User: This site on Protein yippee-like 1 poses a mixed chemical problem: its loops offer backbone groups and polar side chains right beside hydrophobic residues and lysines. A binder has to cover the greasy parts while compensating polar groups for the water they lose.

The target is: MVKMTKSKTFQAYLPHCHRTYSCIHCRAHLANHDELISKSFQGSQGRAYLFNSVVNVGCGPAEERVLLTGLHAVADIYCENCKTTLGWKYEHAFESSQKYKEGKFIIELAHMIKDNGW

The starting nanobody is: EVQLVESGGGLVQPGGSLTLSCAASGFTISDYVMAWYRQAPGKKRELVAGVFINGKAYYMDSVKGRFTISRDNAKNSVYLQMNSLRAEDTAVYYCAAETGDSPSATYWGQGTLVTVSS

How do they meet?

Reply: Every structure and binding effect described here is computed, not measured. Numbering is sequential along each chain, with no antibody scheme. The binder's CDR1 lies against target K39 and S40, its CDR2 covers target L36 through K39 and Y100, and its CDR3 reaches target S40 through Q42, L67, T69, Y90 and K101. Each design is made from the best so far, the incumbent.

User: Binder T99 and G100 in CDR3 both graze target S40 and F41, and G100 also brushes target T69 and Y100. Is T99I with G100W predicted to strengthen or weaken binding?

Reply: Predicted to weaken it greatly. No reliable pose emerges. The added bulk may crowd the loop, though the blame cannot be divided.

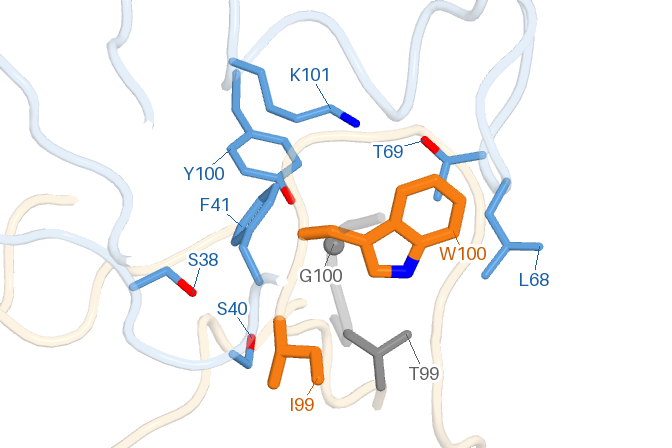
Binder T99I and G100W overlaid on the earlier pose near target S40, F41 and Y100, with old side chains gray, new ones orange and target residues blue. These views use one predicted model apiece and draw its polar contacts as dashes; the description keeps to bonds found in a majority of the models.

User: Binder Y32 in CDR1 rests on target S40. Is the design worse than the incumbent after Y32R plus T99I?

Reply: Yes, it is predicted to bind far worse, and its placement is uncertain. Losing the aromatic ring or the threonine hydroxyl could be responsible.

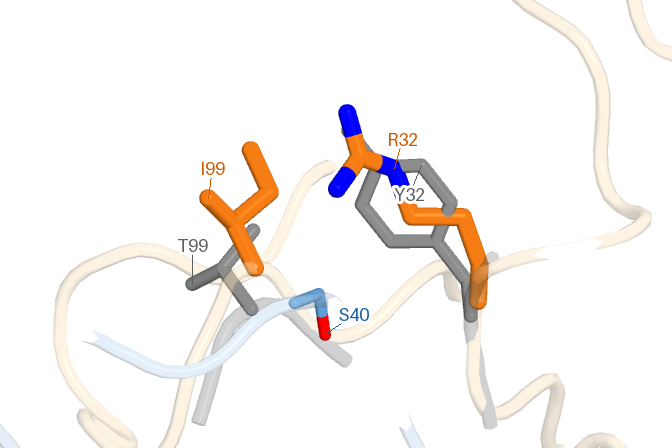
Binder Y32R and T99I overlaid on the earlier pose beside target S40.

User: Binder F52 in CDR2 sits against target I37 and Y100, while S102 in CDR3 skims target S40, Q42 and L68. If the incumbent acquires F52W and S102M, which way does binding move?

Reply: Sharply downward, the prediction says, with no dependable pose. Both side chains grow, so crowding is plausible.

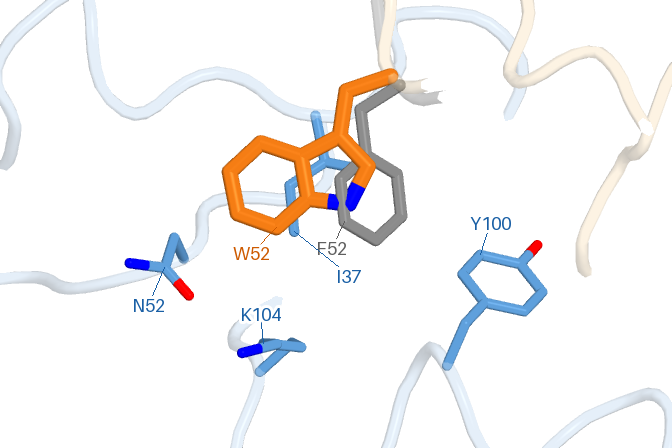
Binder F52W with target I37, N52, Y100 and K104.

User: Binder Y58 in CDR2 leans on target Y100. Binder D101 in CDR3 touches target F41 and L67, hydrogen bonds to T69 and Y90, and forms a salt bridge with K101. Is complex formation favoured or disfavoured by Y58K with D101S?

Reply: Disfavoured, as computed, and the pose is unresolved. Giving up an aromatic contact and a charge pair together probably costs the design.

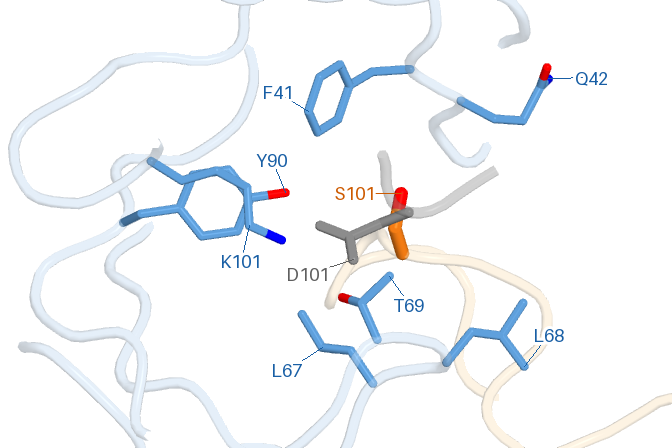
Binder D101S with target F41, T69, Y90 and K101.

User: Binder D31 in CDR1 lies against target K39, and their backbones hydrogen bond. Does D31W, together with G100I in CDR3, push affinity up or down?

Reply: Predicted affinity goes down. Without a trustworthy pose, contacts cannot say why.

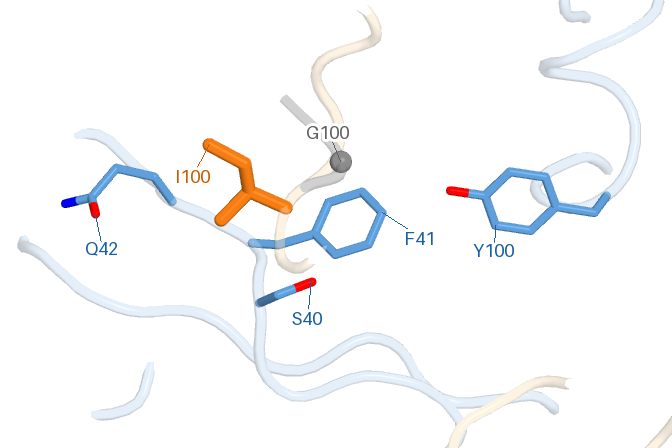
Binder G100I overlaid on the earlier pose near target S40, F41, Q42 and Y100.

User: At the same binder positions, is D31K with G100I an upgrade over the incumbent?

Reply: No, it is a predicted sideways move, and the incumbent stays. The nanobody sits differently: its K31 has no lasting target contact, and its I100 meets target Q42. The shift may make room for isoleucine.

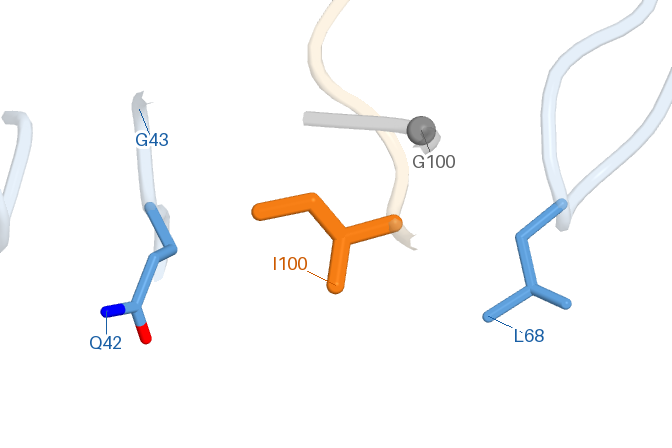
Binder G100I near target Q42, G43 and L68, with the old binder overlaid on the new pose.

User: Is G100I alone, replacing that lightly touching glycine, expected to strengthen or weaken binding?

Reply: Expected to weaken it greatly, with no settled pose. This isolates the glycine: the original arrangement seems to need its small size or backbone freedom. Isoleucine's effect evidently depends on what occupies binder position 31.

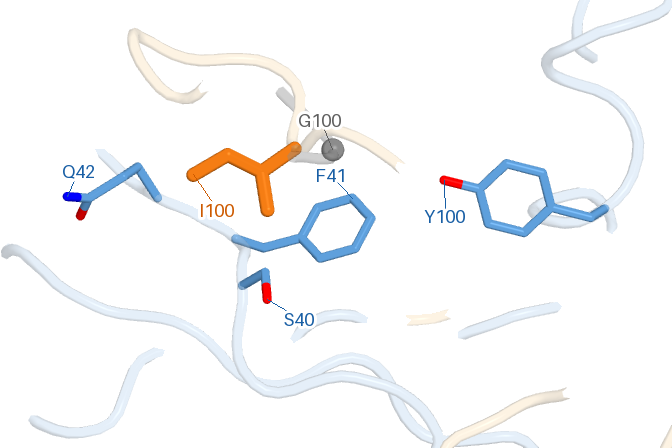
Binder G100I with target S40, F41, Q42 and Y100.

User: D101W replaces the binder aspartate that bonds to target T69, Y90 and K101. Is that a worse binder?

Reply: No, modelled binding is about the same, so the aspartate stays. The tryptophan lies against target Q42, and binder P103 gains contact with target T69. New packing may offset the lost polar bonds.

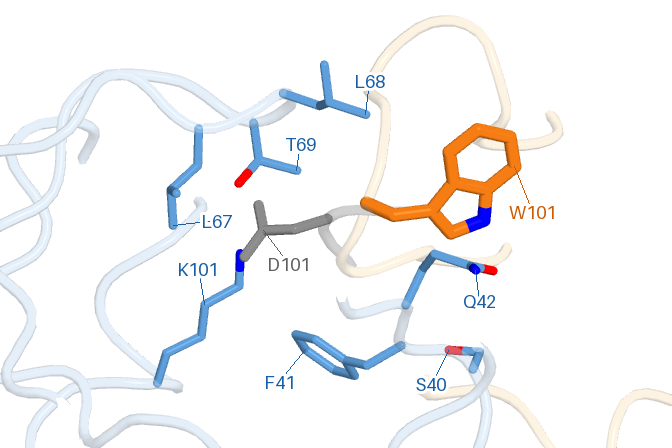
Binder D101W with target F41, Q42, T69 and K101.

User: Suppose the incumbent acquires G100Y, where the glycine brushes target S40 and F41. Where does binding go?

Reply: Steeply downward in the prediction, with no convincing placement. Like isoleucine, tyrosine is probably too large for the original fit.

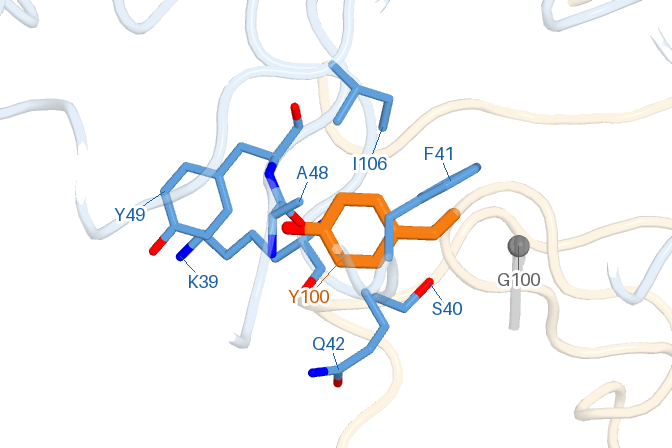
Binder G100Y overlaid on the earlier pose near target K39, S40, F41 and Q42.

User: Binder Y58 contacts target Y100, while S104 in CDR3 has no consistent target partner. Do Y58F and S104E favour or disfavour the complex?

Reply: They are predicted to favour it, and both enter the incumbent. Binder F58 still rests on target Y100, and binder E104 makes no stable contact. Shedding a hydroxyl could ease burial of the ring, or the added charge could act at a distance, but the contacts do not decide.

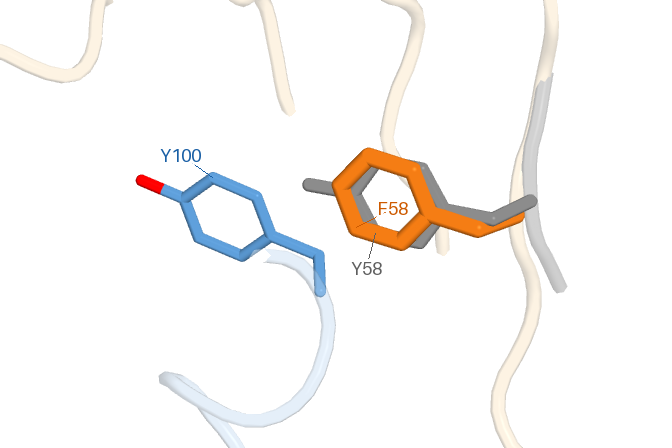
Binder Y58F beside target Y100.

User: Binder D31 now also forms a salt bridge with target K39, and binder T99 just reaches target S40. Do you expect D31Y with T99D to raise or lower affinity?

Reply: The expected affinity is much lower, and no pose is secure. Tyrosine cannot keep the charge pair, and aspartate may be costly to bury beside target S40.

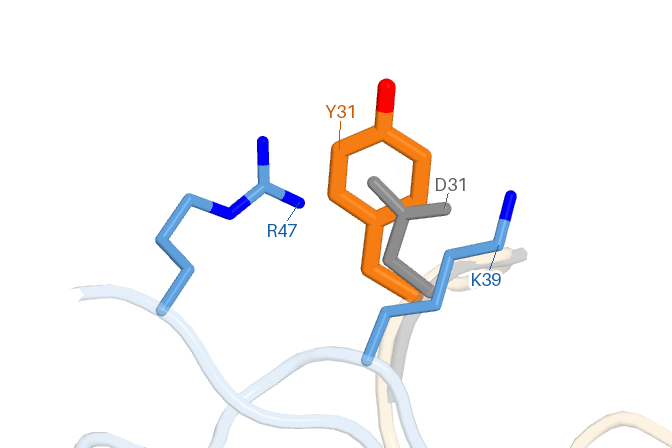
Binder D31Y with target K39 and R47.

User: Binder F52 covers target I37 and Y100, and the backbone of E98 in CDR3 hydrogen bonds to target S40. Is F52Y with E98W an upgrade?

Reply: No, it is a large predicted downgrade, without a clear pose. Either the extra hydroxyl or the exchange of an acid for a bulky ring might explain it.

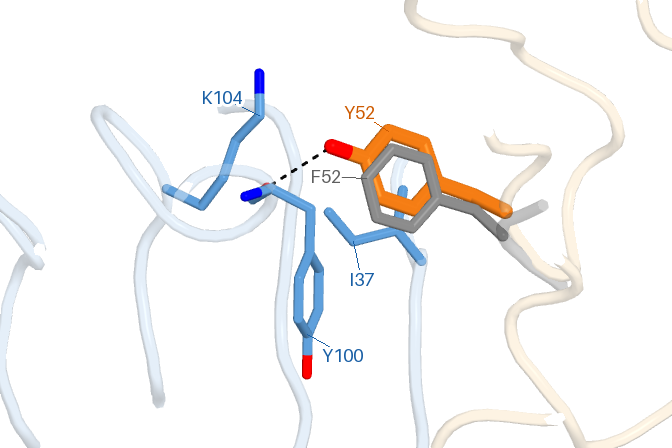
Binder F52Y with target I37, Y100 and K104.

User: Neither binder A57 in CDR2 nor A105 in CDR3 keeps in touch with the target. Are A57G and A105P predicted to strengthen or weaken binding?

Reply: Predicted to strengthen it, so both are carried forward. Neither new residue holds a target contact that would explain this. Glycine permits unusual backbone angles and proline restricts them, so either might help a loop adopt its bound shape.

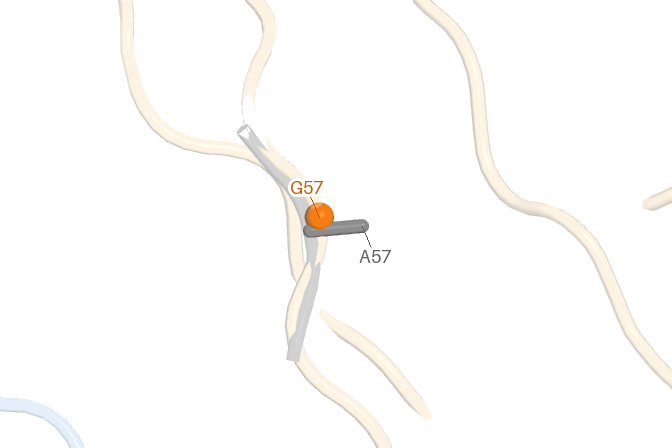
Binder A57G, with no target residue near enough to draw.

User: E98Q changes the binder residue whose backbone bonds to target S40. Does the design bind worse than the incumbent?

Reply: Yes, far worse by prediction. The pose changes, and binder Q98 lies against target L67. Glutamine is nearly the size of glutamate, which suggests that the charge helps hold the original arrangement.

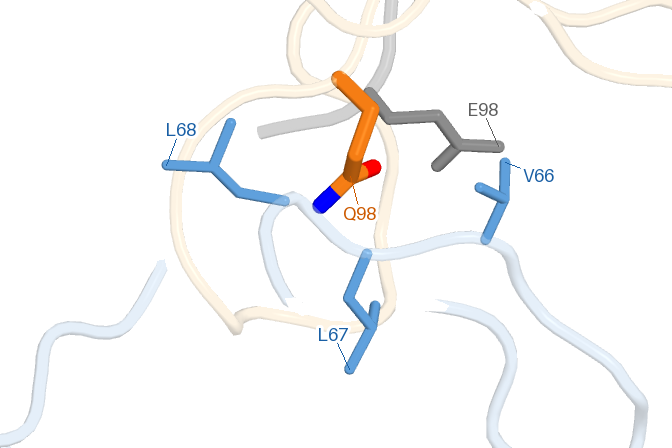
Binder E98Q near target V66, L67 and L68, with the old binder overlaid on the new pose.

User: Binder D101 keeps its original partners and now also presses against target T69 and bonds to the backbones of target Q42 and T69. Binder F52 still covers target I37 and Y100. With F52Y and D101Y, which way would binding move?

Reply: Far downward, as modelled. Binder Y52 keeps both partners and adds a hydrogen bond to the backbone of target Y100. Binder Y101, however, touches only target Q42, which binder P103 releases. The lost polar network is the likelier cause, though neither change is isolated.

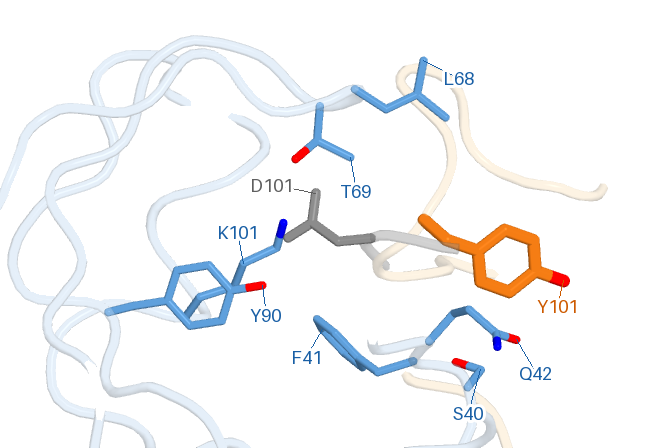
Binder D101Y with target Q42, T69, Y90 and K101.

User: Binder S102 lightly touches target S40, F41, Q42 and L68. Is complex formation favoured by S102D together with D101L next door?

Reply: It is predicted to be strongly disfavoured. Binder L101 meets only target Q42, and binder D102 grazes target L68 and T69. Binder N54 gains a hydrogen bond to the backbone of target D34, while binder P103 loses target Q42. Apparently an acid one position along cannot rebuild the aspartate's network.

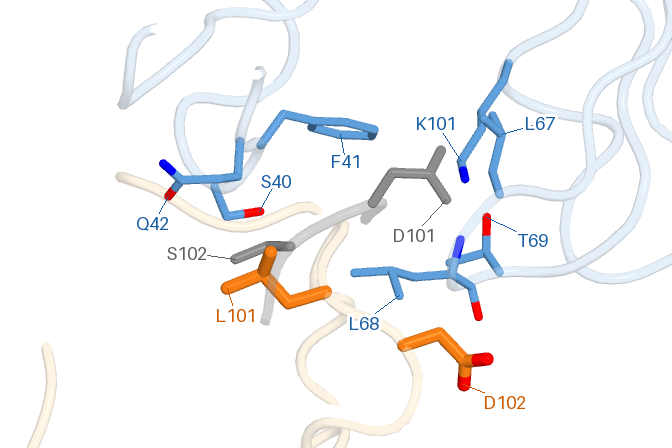
Binder D101L and S102D with target Q42, L68, T69 and K101.

User: Binder D31 pairs with target K39, and binder T99 skims target S40 and F41. In your view, does D31Y with T99W push affinity up or down?

Reply: Computed affinity falls a long way, and the pose is undetermined. Again a salt bridge is sacrificed, and tryptophan may overfill the threonine's space.

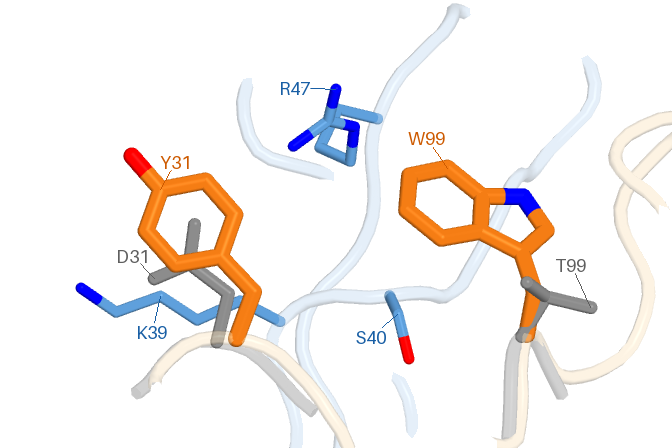
Binder D31Y and T99W with target K39, S40 and R47.

User: D101E lengthens the binder acid that engages target T69, Y90 and K101. Is it an upgrade over the incumbent?

Reply: Yes, a predicted upgrade, and it becomes the incumbent. Binder E101 keeps the salt bridge, the hydrogen bonds to target T69 and Y90, and the packing against F41, L67 and T69. It gives up the backbone bond with target Q42, but bonds to the backbone of target L68 and rests against Y90. Binder D31 also gains a backbone bond with target S40. The extra methylene probably lets the carboxylate reach its partners more comfortably.

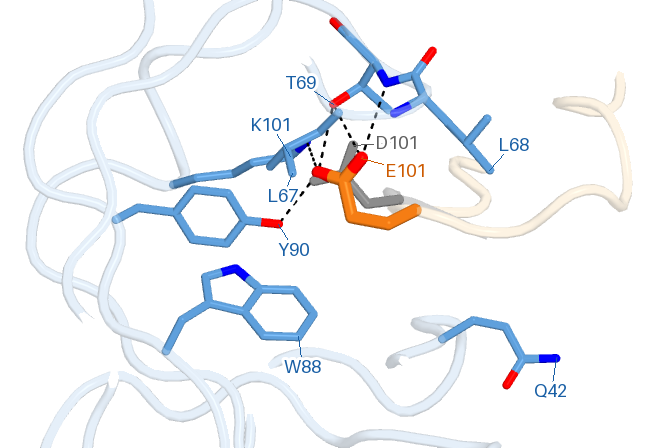
Binder D101E with target L67, L68, T69, Y90 and K101.

User: Binder E98 bonds through its backbone to target S40, and binder S102 brushes target S40, Q42 and L68. Do E98M and S102M strengthen or weaken predicted binding?

Reply: They are predicted to weaken it greatly. Binder M98 keeps the backbone bond and touches target Y100, while binder M102 grazes target T69. Three binder contacts disappear: D31's backbone bond with target S40, V33's packing against target Y100, and E101's bond to the backbone of target L68. The methionines may unsettle the surrounding loops, perhaps partly through the lost charge.

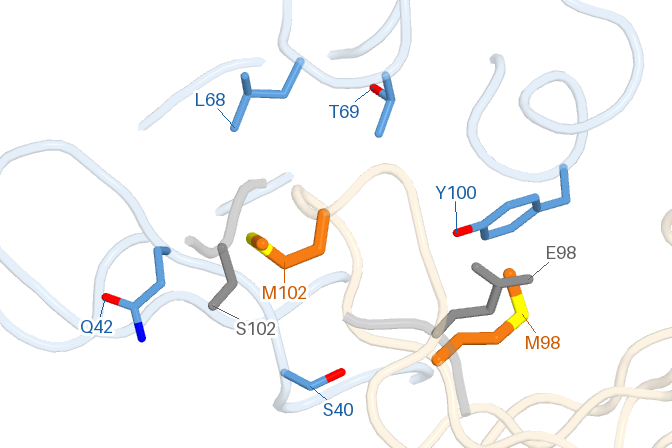
Binder E98M and S102M with target S40, Q42, L68, T69 and Y100.

User: Which design is best overall?

Reply: The one carrying A57G, Y58F, D101E, S104E and A105P. It is predicted to bind far better than the start, with a confidently modelled interface.

Its sequence is: EVQLVESGGGLVQPGGSLTLSCAASGFTISDYVMAWYRQAPGKKRELVAGVFINGKGFYMDSVKGRFTISRDNAKNSVYLQMNSLRAEDTAVYYCAAETGESPEPTYWGQGTLVTVSS

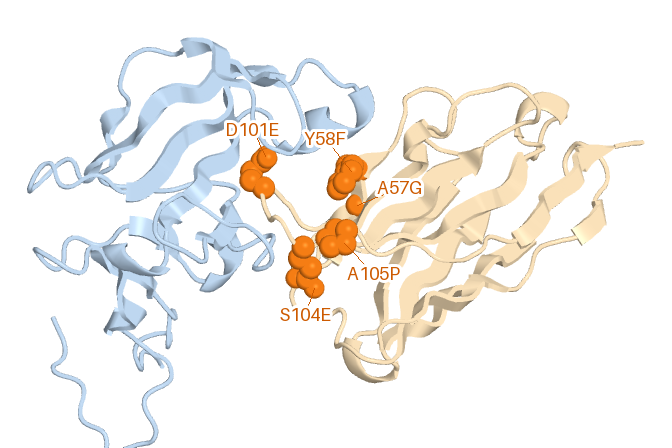
The whole final complex, with the target pale blue, the binder pale orange and side chains that differ from the start as orange spheres.

User: What does this target want from a binder?

Reply: The predictions favour an acid at binder position 101, preferably glutamate, to reach target L68, T69, Y90 and K101. Tryptophan there only matches aspartate.

They also favour retaining a hydrophobic face: binder F52 on target I37 and Y100, binder V33 and F58 on that same tyrosine, binder I53 along target L36 through K39, and framework L47 on target S97. The target's K39 and S40 are held by backbone hydrogen bonds from binder D31, E98 and G100, with D31 adding a salt bridge. Binder G57 with P105, and F58 with E104, are supported only as pairs.

The clearest things to avoid are bulk at binder position 100, which breaks even only alongside D31K in another pose, and neutralising binder E98. Designs that replace binder Y32, F52, T99 or S102 also fare badly in the predictions, but always with a second change, so keeping those residues is a more tentative preference.